# Substitutions in a nanobody designed against a Micrococcales acyltransferase

Target acyltransferase sequence (possibly a single domain): MKIDIAWSTLVRPGCLIRSRRLTVGRGSTINYACVFDNRAGVRIGDRVGIGIGVKFLNTDHDISDPDCRAGSGKSAGVLVGDGVFIGSNAVILPGVTIGDGAVIGASALVSTDCEPHGLYVGVPARLVRTLPLETEPKTATSS

Starting nanobody sequence: DVQLQASGGGSVQAGGSLRLSCVASQNITGFLGPGWYRQVPGSQRERVALIMKGELEYAGSVEGRFTISRDNAKNSIYLQMNNLKPEDSAVYYCRAIREYFYWGQGTQVTVSS

Modelled complex:
Amino acid sequence: MKIDIAWSTLVRPGCLIRSRRLTVGRGSTINYACVFDNRAGVRIGDRVGIGIGVKFLNTDHDISDPDCRAGSGKSAGVLVGDGVFIGSNAVILPGVTIGDGAVIGASALVSTDCEPHGLYVGVPARLVRTLPLETEPKTATSS
Amino acid sequence: DVQLQASGGGSVQAGGSLRLSCVASQNITGFLGPGWYRQVPGSQRERVALIMKGELEYAGSVEGRFTISRDNAKNSIYLQMNNLKPEDSAVYYCRAIREYFYWGQGTQVTVSS
Repeated sequence: MKIDIAWSTLVRPGCLIRSRRLTVGRGSTINYACVFDNRAGVRIGDRVGIGIGVKFLNTDHDISDPDCRAGSGKSAGVLVGDGVFIGSNAVILPGVTIGDGAVIGASALVSTDCEPHGLYVGVPARLVRTLPLETEPKTATSS
Repeated sequence: DVQLQASGGGSVQAGGSLRLSCVASQNITGFLGPGWYRQVPGSQRERVALIMKGELEYAGSVEGRFTISRDNAKNSIYLQMNNLKPEDSAVYYCRAIREYFYWGQGTQVTVSS
């Protein structure tokens, strides 16, 4: 059995999980109606927030044959780092790695790896800006 | 700041084997997704093999022929490449992730017919 979800992680109802190859770390939340087409695996870290209806895809098809665009299958897993937020209805394509602390906008189509702490939005998703690595100090105390 | 040093490339005839090594300047036990990528000139880098939170993932074109492994005591990631084909010719890069994507400098693999 390869499903490994930490007991401190909340999984909301309505999620569809195709295979046992799902790992979710501690303190994460998987919201309603997410889809895990995870035959090659989906690995999700700690403190990750997954929005409503997010789809993790593992399989694509060769489209080179005009008589059968759904050609031979190709599978690749998805890796999500720690502290990531994935907005509702985002679609994560096969083979994508989302680095620690990245944020994926709602309805984004993520077709390439996302840099740690990057804010990615759109179809296809593009880096908008890099988010701060550290929280702002509350006082003028040197750190 | 983490530095990755890739090595082990070379020239080999089809059917041969090579072992790539990637040595990190820091402990990599907690890094996300240690892995190997390859690139042919004019193309984008493609993922070859990845360690995904305790599981190994391979591109379909190399599955059964390549094996990724790690040695945390040596801060190293390895790629054992067996039954090499001309299509495997590329510059191979290792990668690991923490606050940035850290890439090794490439090592050339050339497989002749």

The site comprised target strand residues R43, V78 and L79, and loops carrying G77, G81, D82, G95, T97 and D113 to P116. Initially, the binder's L32 (CDR1) and M52 (CDR2) rested on target L79, while its F101 (CDR3) lay along target D113 to P116. Binder K53, E55 and R95 formed salt bridges with target D82, R43 and D113, respectively.

Residues are numbered sequentially along each chain, and belong to the binder unless marked as the target's. All structures and binding effects were computed; none was measured.

1. The CDR3 substitutions E99->D and Y100->R were predicted to improve binding greatly, and were kept. Both positions only grazed the region of target P116, before and after. Elsewhere, F101 gained packing on target T97 and a backbone hydrogen bond to target E115, while E57 exchanged its hydrogen bond to target G77 for a salt bridge with target R43. The benefit may therefore have been indirect.

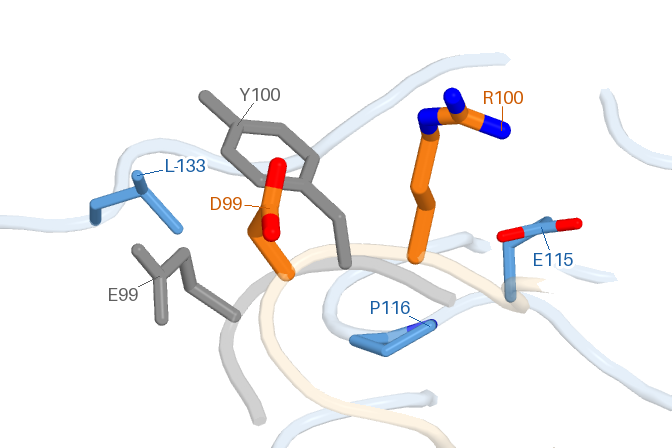
E99->D and Y100->R near target E115, P116 and L133, with old side chains gray, new ones orange and target residues blue. The close-ups each come from a single predicted structure, whose polar contacts are dashed; the text goes by what most predictions agree on, which may be fewer bonds.

2. L32->V with E57->S (CDR2) was predicted to be very harmful relative to the best design so far, and was discarded. L32 had packed against target L79 and G81, and E57 had paired with target R43. The variant could not be placed reliably on the target, leaving the cause unresolved.

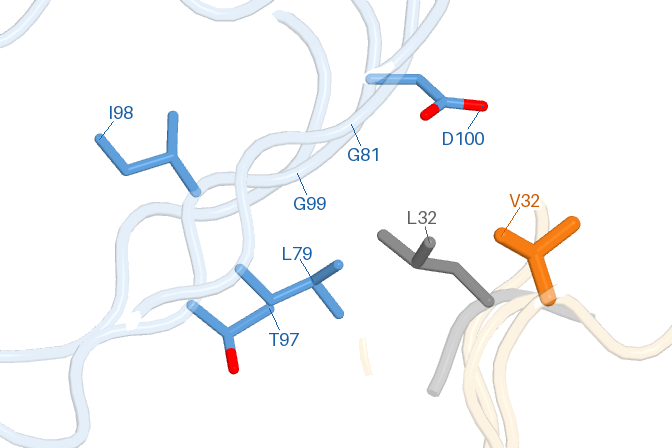
L32->V beside target L79, G81 and D100.

3. M52->W and E57->V were predicted to improve binding, and were carried forward. Methionine had contacted target R43 and L79; in a shifted pose, tryptophan covered target L79, G81 and T97. Its broad ring plausibly suited the surface left open by glycine. Position 57 lost its salt bridge and L32 its packing, but K53 gained a salt bridge with target D100 and framework Y37 a hydrogen bond to target D113.

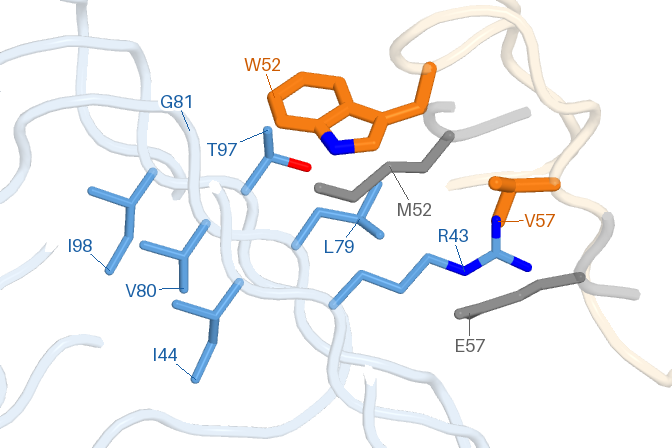
M52->W and E57->V with target R43, L79, G81 and T97.

4. L56->Y (CDR2) and F101->V were predicted to impair binding, and were dropped. Either residue at 56 only brushed target R43. Valine gave up the packing of F101 along target D113 to P116 and its backbone hydrogen bond, suggesting that it was too short to cover this loop.

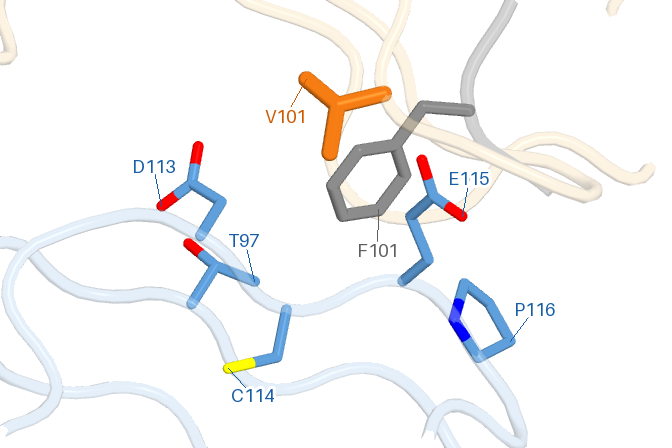
F101->V beside target T97 and D113 to P116.

5. The CDR2 pair L50->M and E55->L was predicted to leave binding about the same, and was not adopted. Position 50 remained marginal to target L79 and T97. L55 replaced the salt bridge to target R43 with packing on that arginine, which may have compensated.

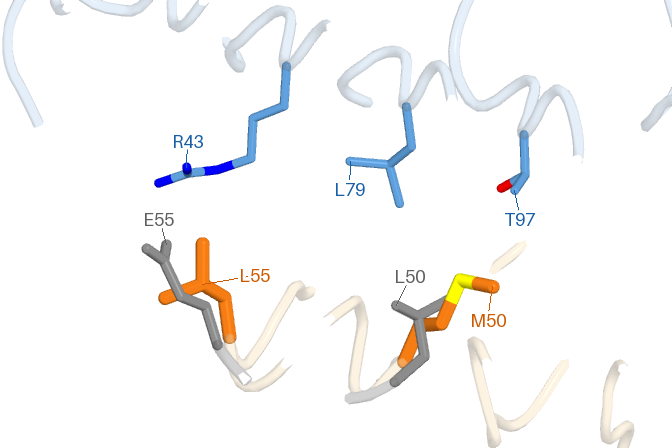
L50->M and E55->L with target R43, L79 and T97.

6. Little change in binding was predicted for E55->D with L56->P, so the best design so far stood. The shorter acid still paired with target R43, which proline, like leucine, scarcely reached. K53 lost its salt bridge to target D100 without evident net cost.

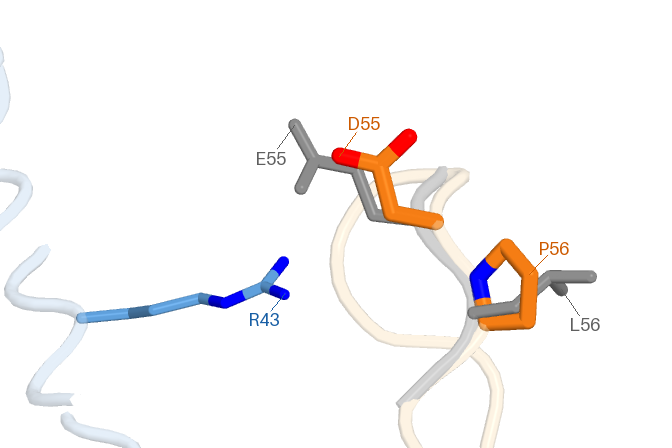
E55->D and L56->P near target R43.

7. In CDR1, L32->S and P34->I were predicted to be helpful, and both were retained. Leucine had only skimmed target D100, whereas serine hydrogen-bonded to it; a small hydroxyl probably suited this acidic neighbour better. Position 34 made no lasting target contact in either form, although it might have affected loop shape. Y37 lost its bond to target D113, and I97 its packing on target P116.

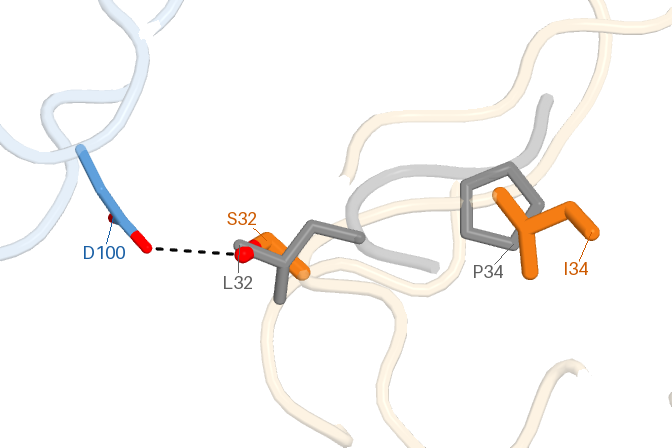
L32->S and P34->I with target D100.

8. L50->K and F101->Y were predicted to impair binding severely, and were rejected. L50 had lain at the edge of target L79, and F101 along target D113 to P116. Both substitutions added polarity, but without a dependable model of the new complex, neither could be singled out.

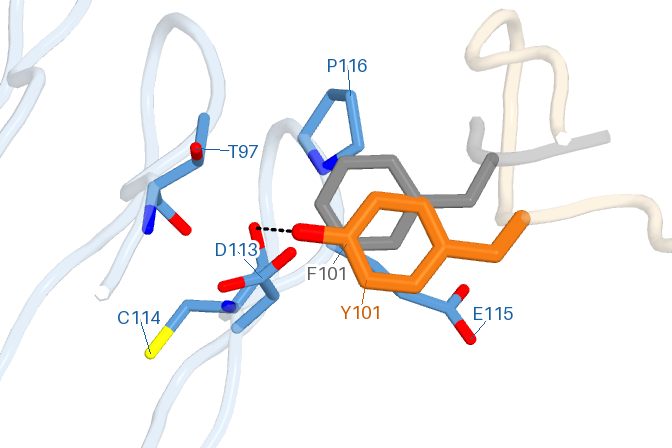
F101->Y near target T97 and D113 to P116.

9. S32->K with F101->W was predicted to be harmful, and was set aside. Lysine lost the hydrogen bond to target D100 and formed no salt bridge, despite its complementary charge. Tryptophan contacted target T97 and E115 and hydrogen-bonded to the target C114 backbone, but no longer packed along the whole loop, perhaps because of its bulk.

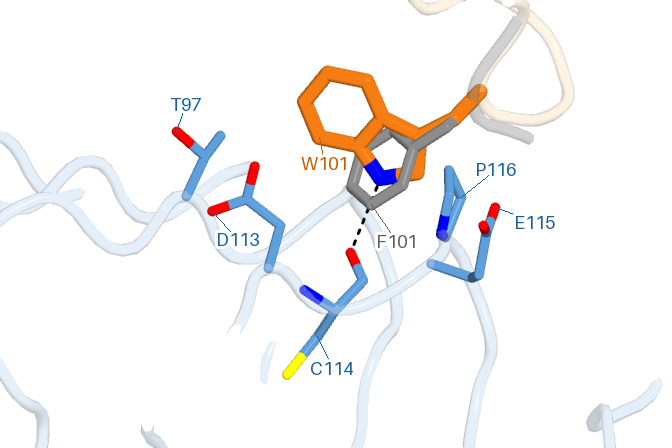
F101->W with target T97 and D113 to P116.

10. L56->N and F101->M were predicted to be harmless but offered no clear gain, and were not kept. Methionine preserved the loop packing and backbone hydrogen bond and also reached target T97, suggesting that a flexible nonpolar chain could stand in for the ring. N56 stayed peripheral, while Y37 gained contact with target D113 and S32 lost its bond to target D100.

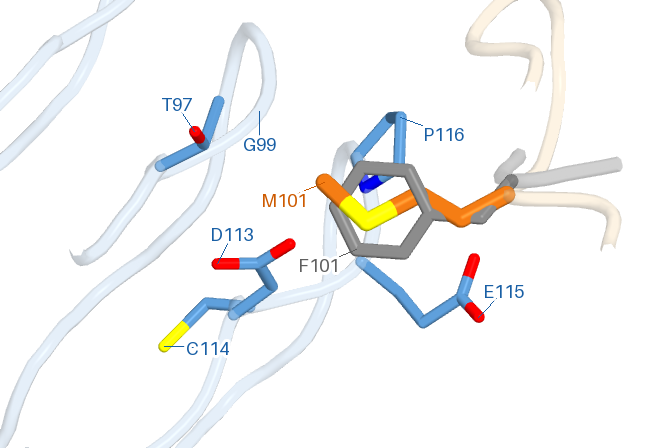
F101->M beside target T97, G99 and D113 to P116.

11. Weaker binding was predicted for D99->L with F101->L, and neither was retained. L99 only grazed target P116 and L133, while L101 kept the same packing partners and backbone hydrogen bond as phenylalanine. The contacts did not explain this result.

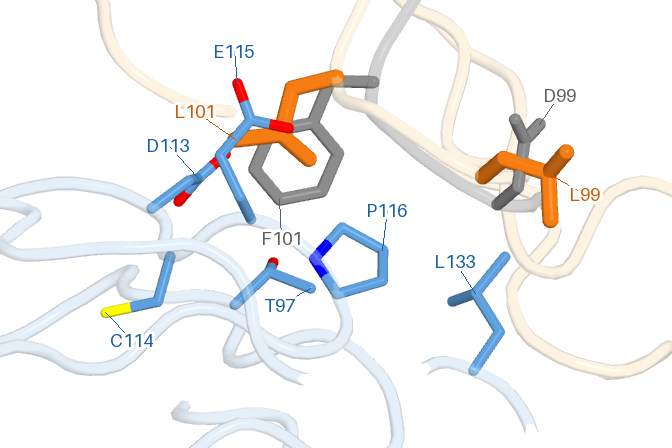
D99->L and F101->L with target D113 to P116 and L133.

12. D99->N and F101->V were predicted to impair binding greatly, and were discarded. Position 99 still hardly reached target P116. Valine kept the backbone hydrogen bond but packed only against target E115, and S32 lost its bond to target D100. The backbone bond apparently could not make up for reduced side-chain coverage.

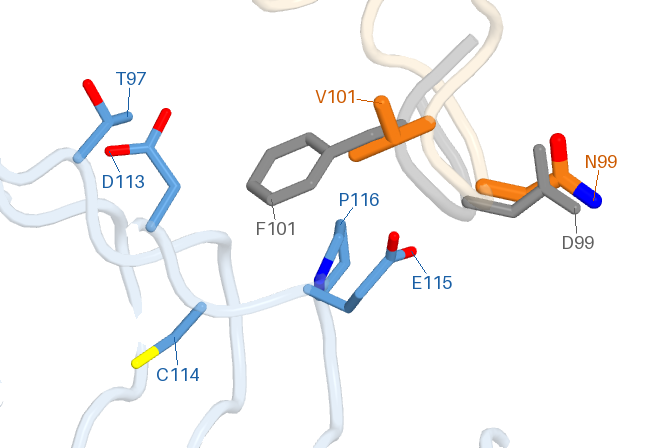
D99->N and F101->V near target T97 and D113 to P116.

13. The reversion S32->L, combined with F101->I, was predicted to be harmful and was dropped. Leucine traded the hydrogen bond for packing on target D100 and P116, while isoleucine packed only on target D113 and E115. Either the missing polar contact or a poorer fit of the branched chain at 101 could have contributed.

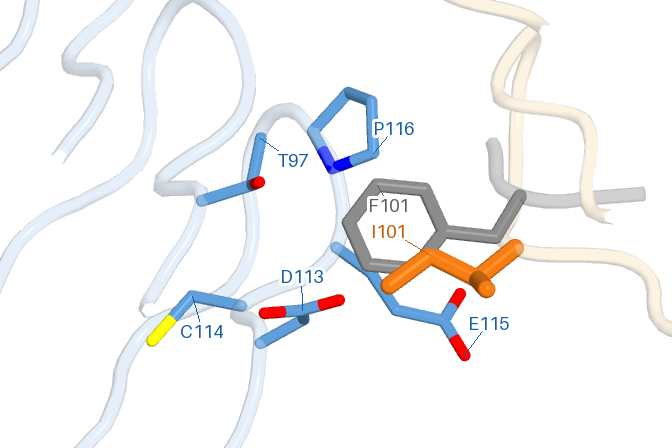
F101->I beside target T97 and D113 to P116.

14. A large loss of binding was predicted for V57->Y with F101->N, leaving the best design so far unchanged. Tyrosine leaned on target L79, whereas valine had come to rest on target R43. Asparagine held only target E115, probably being too small and polar to cover the loop. Hydrogen bonds from S32 to target D100 and from R47 to target T97 also disappeared.

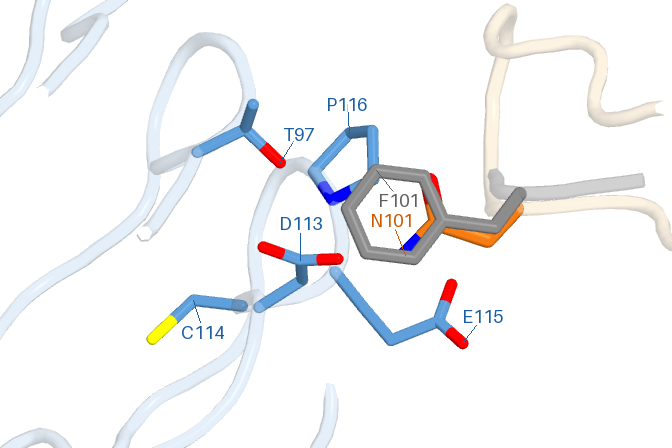
F101->N with target T97 and D113 to P116.

15. T29->L (CDR1) and R98->G (CDR3) were predicted to be roughly neutral, and were not adopted. Position 29 had no persistent target contact and position 98 only skirted target P116, before and after, which probably explained their tolerance.

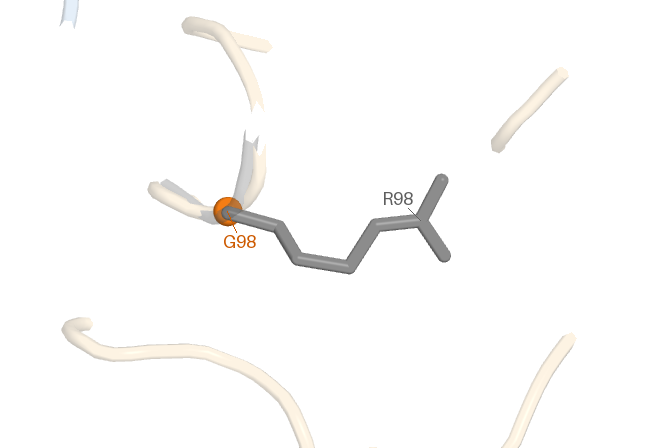
R98->G, with no target residue near enough to be drawn.

16. S32->N and F101->Y were predicted to impair binding, and were rejected. Asparagine kept the hydrogen bond to target D100. Tyrosine kept the contacts of phenylalanine and added hydrogen bonds to the backbone of target T97 and C114. The contacts thus gave no explanation, though burying a hydroxyl can cost more than its bonds repay.

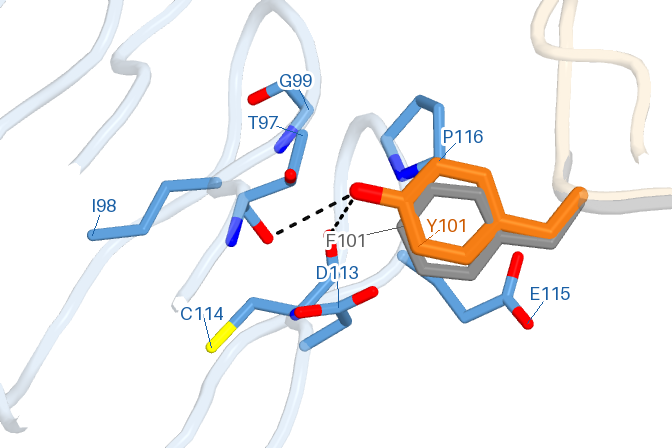
F101->Y among target T97 to G99 and D113 to P116.

17. V57->Y with R98->S was predicted to be harmful, and was not kept. Position 98 remained peripheral. As in trial 14, tyrosine moved the contact at 57 from target R43 to L79, W52 and K53 settled against target R43, and K53 left target G81. Since glycine had been tolerated at 98, this CDR2 rearrangement seemed the likelier cause.

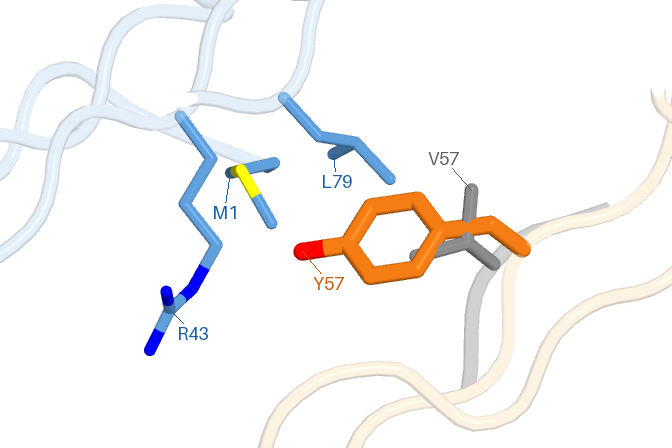
V57->Y near target M1, R43 and L79.

18. R95->H (CDR3) and F101->Y were predicted to be very harmful, and were discarded. Histidine, shorter and mostly uncharged, lost arginine's packing and salt bridge with target D113. Tyrosine still covered the loop, but its backbone bond to target E115 was absent, as was the bond from S32 to target D100. The larger penalty than in trial 16 suggested that R95 mattered.

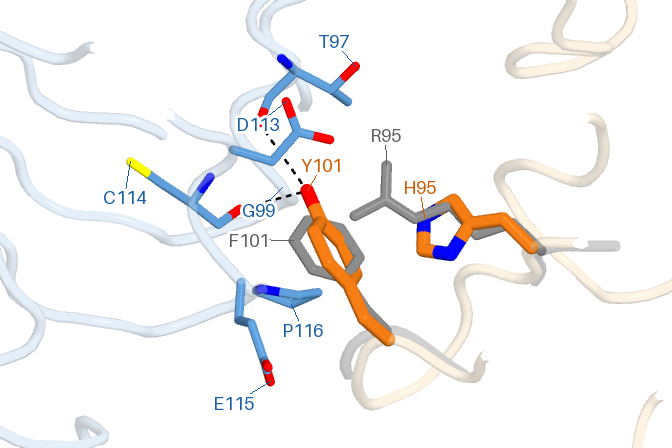
R95->H and F101->Y with target T97, G99 and D113 to P116.

The best design overall came from trial 7. It carried L32->S, P34->I, M52->W, E57->V, E99->D and Y100->R, and was predicted to bind far better than the starting nanobody.

Final sequence: DVQLQASGGGSVQAGGSLRLSCVASQNITGFSGIGWYRQVPGSQRERVALIWKGELVYAGSVEGRFTISRDNAKNSIYLQMNNLKPEDSAVYYCRAIRDRFYWGQGTQVTVSS

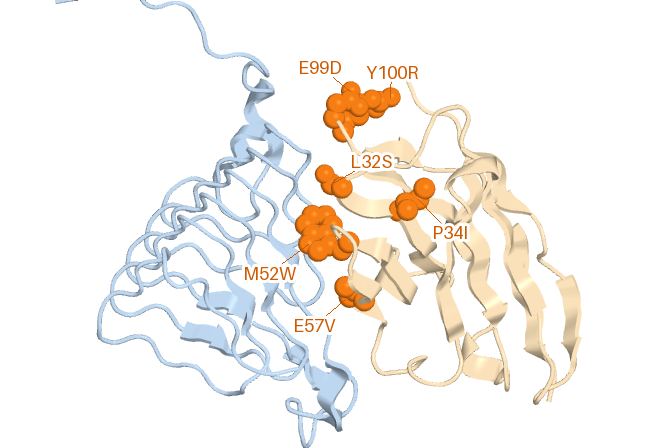
The final complex, with the target pale blue, the binder pale orange and side chains differing from the start as orange spheres.

The predictions favored two nonpolar anchors: W52 across target L79, G81 and T97, and F101 along target D113 to P116, with a backbone hydrogen bond to target E115. Complementary charges surrounded them: R95 against target D113, K53 against target D82 and D100, E46 against target K74 and, more dispensably, E55 against target R43. Framework R47, never varied, hydrogen-bonded to target G77, G95 and T97. The favored design also had a small hydrogen-bond donor at 32 for target D100, a compact nonpolar residue at 57, and D99 and R100 at the rim.

Because substitutions came in pairs, individual preferences remained inferences. The predictions argued against shortening R95, placing tyrosine at 57, or replacing F101 with branched, polar or larger aromatic side chains; only methionine appeared there without a predicted penalty.